Scientist: The target is a VRR-NUC domain-containing protein from Alphaproteobacteria: MAEGDLMRRLQKLASSLGARLFRQQVGMAWVGKVERGPGHFRLAAGDVVIRNARPFHAGFEGMSDLGGWVPVEITHDMIGSTVAVYAQVEVKENGRPTKEQTAWVDAVNNAGGRAGVARNEADLNQILWR

The starting minibinder has 69 residues: SKAEMYEGLVRNANKLLLIAQRIAKEKGLVEDDALEQAHQLIFEYPSKVVAGEPASFDDVIEELRELLS

Where do they meet?

Colleague: Two binder helices lie across target strands bearing F22, F56, W69 and Y86, a loop containing F60, and the helix around W104. All structures and binding outcomes here are computed, not measured. Each design is compared with the incumbent, the best so far.

Scientist: What does the binder mutation L9->M do?

Colleague: It ranks higher and becomes the incumbent. L9, in the first helix, has no consistent target contact, whereas methionine reaches target F60. Its longer, flexible side chain probably fits against the ring more easily.

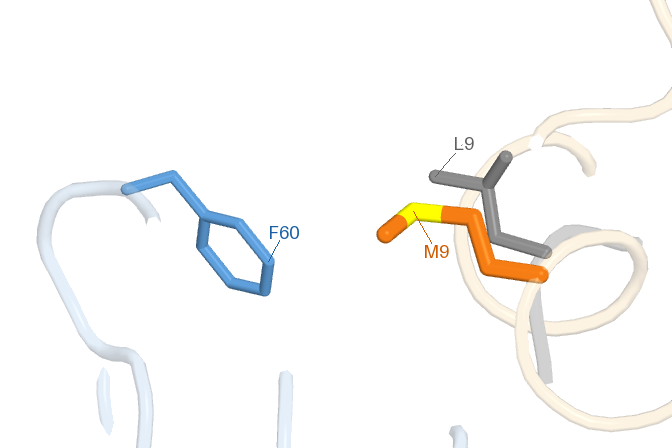
L9->M beside target F60, with the old side chain gray, the new one orange and target residues blue. Dashes in these pictures mark polar contacts in a single prediction; only those that persist from model to model count as bonds in the text.

Scientist: And F43->L, in the second helix?

Colleague: Predicted affinity is about the same, so F43 stays. In the incumbent, its ring rests against target Q24, Q25, A58 and M63. Leucine keeps only Q24 and M63, suggesting the other contacts add little.

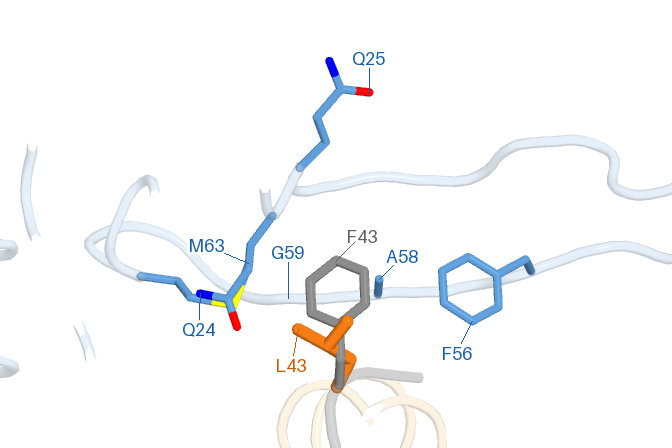
F43->L with target Q24, Q25, A58 and M63.

Scientist: What about Q21->L, in the first helix?

Colleague: It is a far poorer predicted binder. Q21 hydrogen-bonds to the backbone of target T82 and A84, and the variant cannot be reliably placed on the target. Leucine's side chain cannot make those bonds, which likely explains the loss.

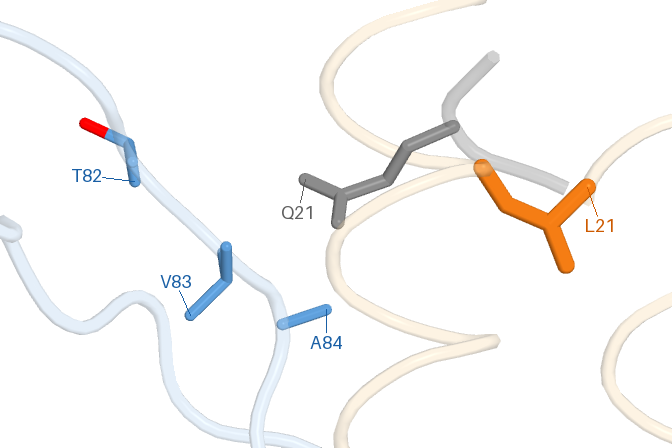
Q21->L laid onto the earlier pose, with target T82, V83 and A84.

Scientist: How does R11->L fare, on the same helix?

Colleague: The calculation strongly disfavors it and finds no convincing binding mode. R11 only grazes target A111, so the contacts do not explain this.

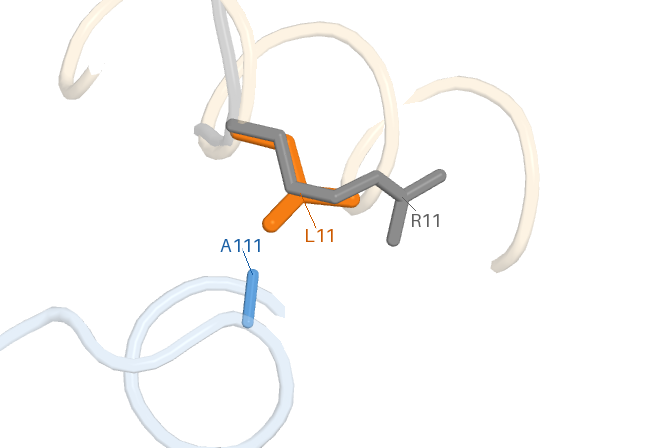
R11->L near target A111.

Scientist: What happens with F43->R?

Colleague: It ranks about level and is not kept. Arginine trades the ring's contacts for target F56, while binder N14 gains a hydrogen bond to the backbone of target G112. Apparently the position tolerates even a charge.

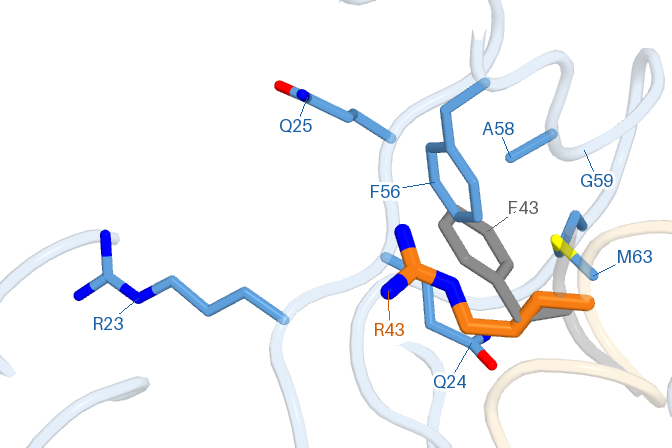
F43->R with target Q24, F56, A58 and M63.

Scientist: And M9->K?

Colleague: Predicted affinity decreases sharply, and no dependable complex emerges. Lysine is long and flexible like methionine, but its charged tip probably suits the contact with target F60 less well than either methionine or leucine.

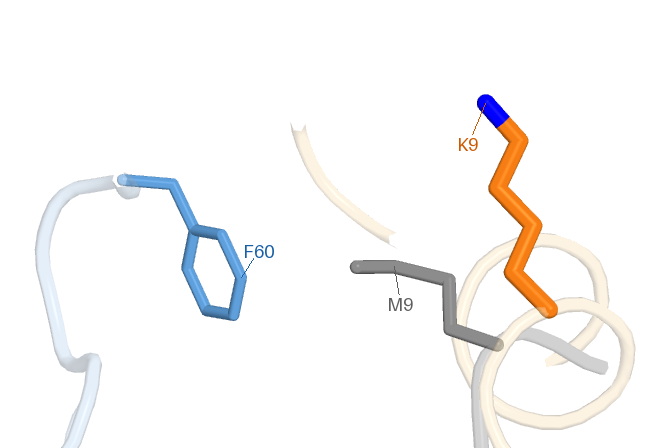
M9->K laid onto the earlier pose, beside target F60.

Scientist: What about Y6->I, a helical turn away?

Colleague: That design ranks far lower, with its placement uncertain. Y6 lies against target F60, A103, W104 and A107, bridging loop and helix. Shorter, branched isoleucine presumably cannot cover that surface.

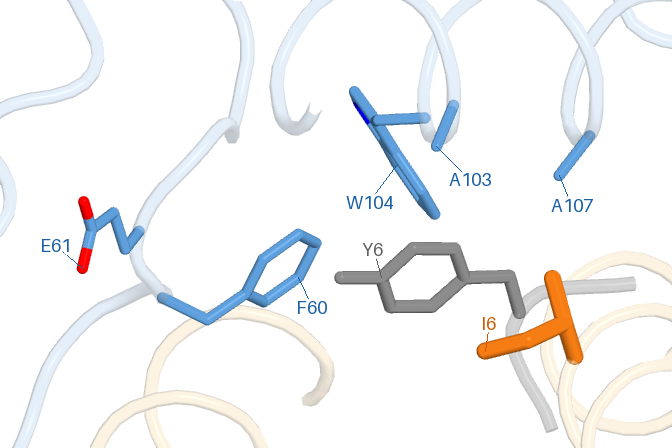
Y6->I laid onto the earlier pose, with target F60, A103, W104 and A107.

Scientist: How does F43->Y compare?

Colleague: The modelled interaction is about as strong, so the incumbent stands. Tyrosine keeps target Q24, A58 and M63, adds F56, and hydrogen-bonds to the backbone of Q25. That bond may merely replace one with water.

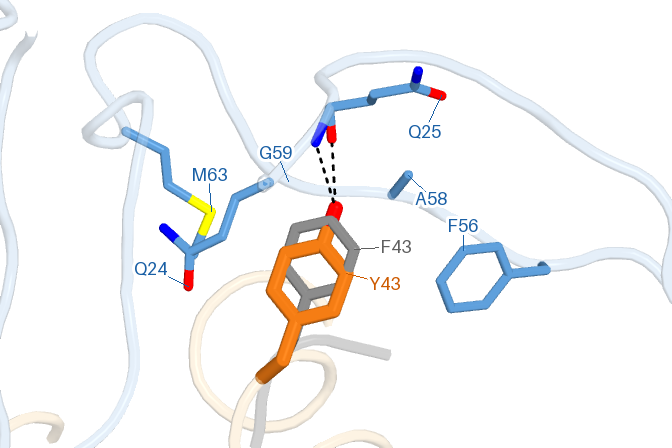
F43->Y with target Q24, Q25, F56, A58 and M63.

Scientist: And F43->V?

Colleague: The ranking hardly moves, and F43 remains. Valine only brushes target Q24 and G59, giving up most of the ring's contacts, so bulk here seems dispensable.

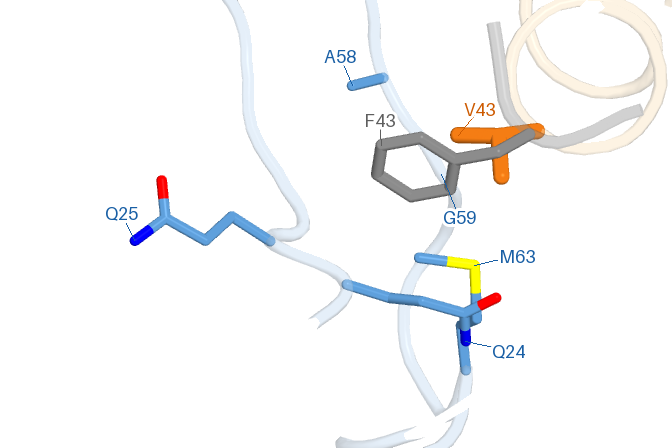
F43->V with target Q24, A58, G59 and M63.

Scientist: What about R11->I, A13->F, L17->V and H39->S together?

Colleague: The combination is heavily disfavored by the calculation, with no credible bound arrangement. In the incumbent, A13 meets target Y86, L17 meets target W69, A84 and Y86, and H39 lies over target F22, G67, G68 and W69, hydrogen-bonding to the G67 backbone. Valine and serine may leave gaps, and phenylalanine may crowd Y86. But R11 changes too, and no single mutation can be blamed.

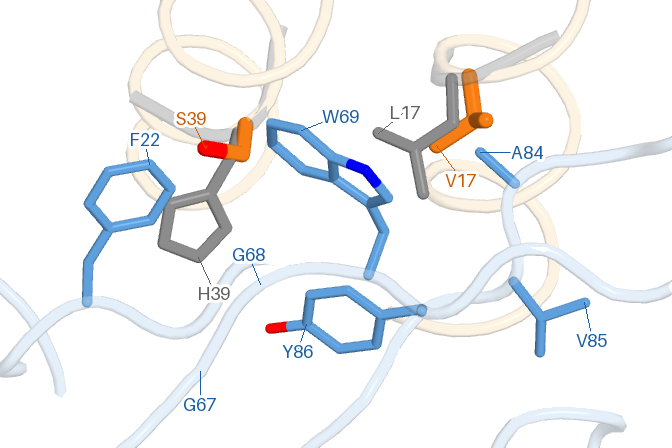
H39->S and L17->V laid onto the earlier pose, with target F22, G67, W69, A84 and Y86.

Scientist: What does D32->E do, in the second helix?

Colleague: Predicted affinity increases greatly, making this the incumbent. D32 scarcely reaches target R20 and W69. Glutamate lies against both and forms a salt bridge with R20. Its extra methylene plausibly brings the same charge within reach. Binder N14 also gains a hydrogen bond to the backbone of target G112.

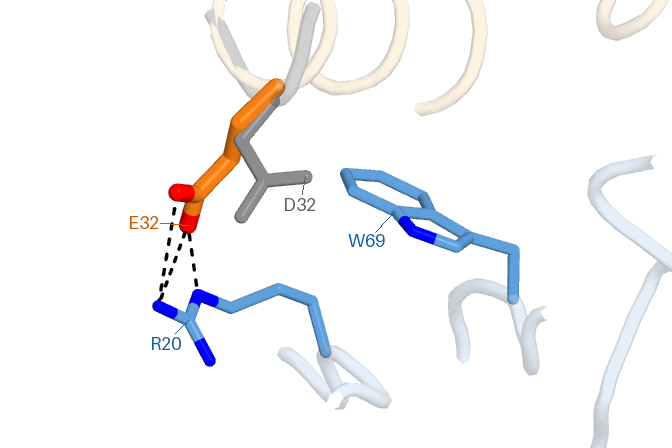
D32->E with target R20 and W69.

Scientist: And F43->L on this incumbent?

Colleague: Again it ranks about the same and is set aside. Leucine retains target Q24 and M63, but contacts with Q25, A58 and G59 go, including a backbone hydrogen bond to G59. Those still appear to matter little.

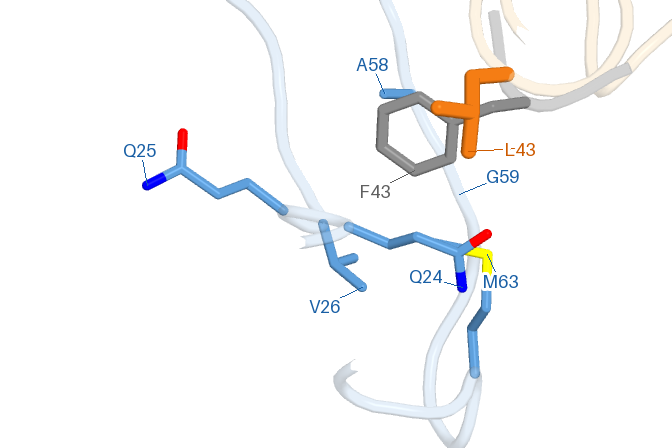
F43->L with target Q24, Q25, A58, G59 and M63.

Scientist: What about combining E7->A, E36->K, Q37->A and P46->N?

Colleague: This is a better predicted binder, and all four mutations carry forward. Binder P46 rests on target G59 and F60, whereas asparagine hydrogen-bonds to target Y86. Removing proline may also regularize the second helix, where S47 now hydrogen-bonds to the backbone of target G59.

Binder A7 loses glutamate's contacts with target A107 and N110 and only skims A111. Binder position 36 touches target F22 with either charge, and position 37 has no consistent contact before or after. N46 is a plausible contributor, but its effect is not isolated.

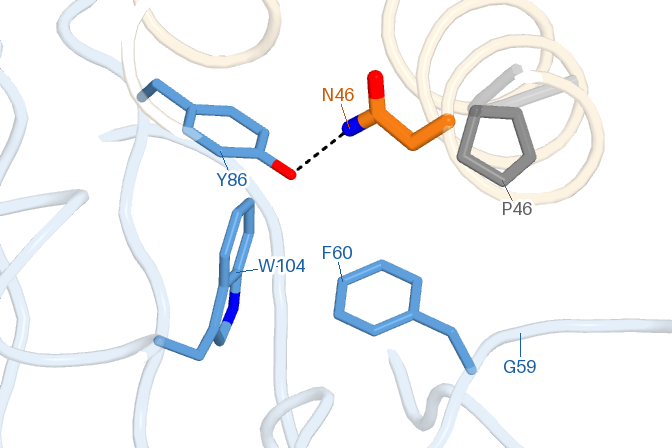
P46->N with target G59, F60, Y86 and W104.

Scientist: How does F43->Y fare now?

Colleague: The calculation has no clear preference, so F43 stays. Tyrosine again bonds to the backbone of target Q25, this time losing target F56 and G59. As before, the added bond brings no evident benefit.

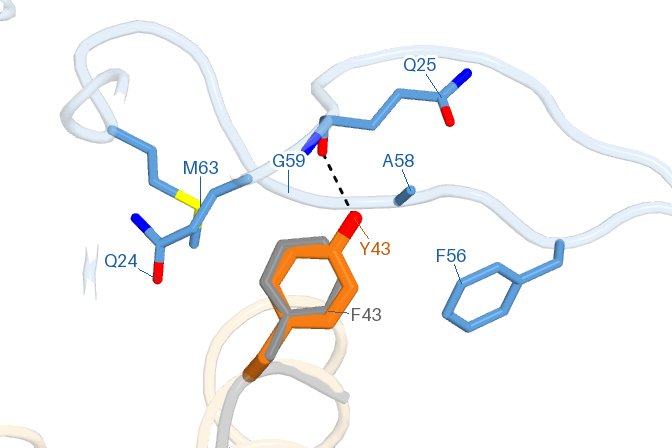
F43->Y with target Q24, Q25, F56 and G59.

Scientist: And the reversal, E32->D?

Colleague: Predicted affinity is essentially unchanged, and E32 is retained. Aspartate lies less closely against target R20 but now makes the salt bridge too. The bridge may therefore matter more than side-chain length, with the surrounding sequence deciding whether aspartate can form it.

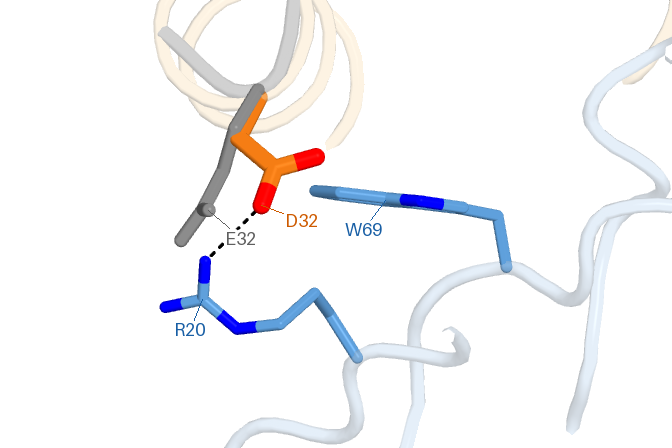
E32->D with target R20 and W69.

Scientist: What about A7->G, L35->E, H39->F and E44->Q together?

Colleague: They rank about level with the incumbent and are not adopted. Binder G7 still grazes target A111. E35 keeps leucine's contacts with target W69 and A84 and adds a hydrogen bond to W69. F39 covers histidine's patch plus target Y86, without the bond to target G67. Q44 lets go of target F56, and binder Q21 loses its hold on target V83 and A84. Gains and losses may cancel.

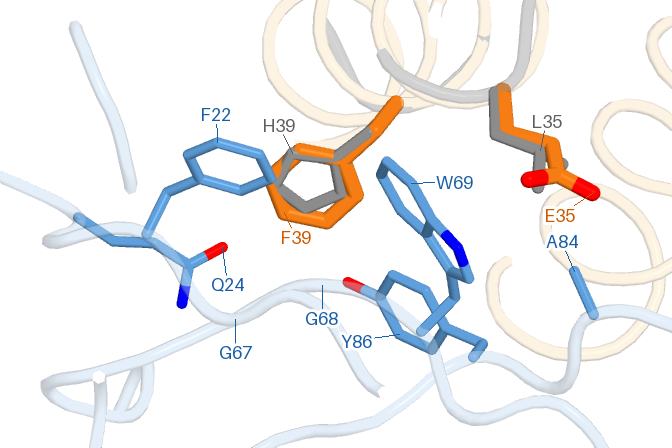
H39->F and L35->E with target F22, G67, W69, A84 and Y86.

Scientist: Which design is best overall?

Colleague: The one carrying E7->A, L9->M, D32->E, E36->K, Q37->A and P46->N. It ranks far higher than the start, with a confidently predicted interface: SKAEMYAGMVRNANKLLLIAQRIAKEKGLVEEDALKAAHQLIFEYNSKVVAGEPASFDDVIEELRELLS

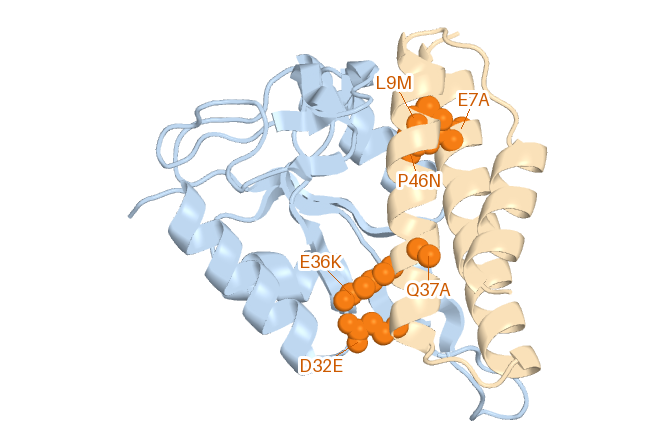
The final complex, with the target pale blue, the binder pale orange and side chains that differ from the start as orange spheres.

Scientist: So what does this target want from a binder?

Colleague: On the binder's first helix, the predictions favor tyrosine at 6 and methionine at 9 against target F60 and W104, and glutamine at 21 to bond with the backbone of target T82 and A84. On the second, they favor an acid at 32 that reaches target R20.

With less certainty, since the evidence comes from combined mutations, they favor a small residue at 13, leucine at 17 and a ring at 39 over the target's aromatic strands, plus asparagine at 46 beside target Y86. Binder position 43 accepts aromatic, aliphatic and positively charged side chains with little change.

The predictions argue against shortening Y6 to isoleucine, putting lysine at 9, or removing Q21's polar group. They also disfavor leucine in place of R11, although that arginine hardly meets the target.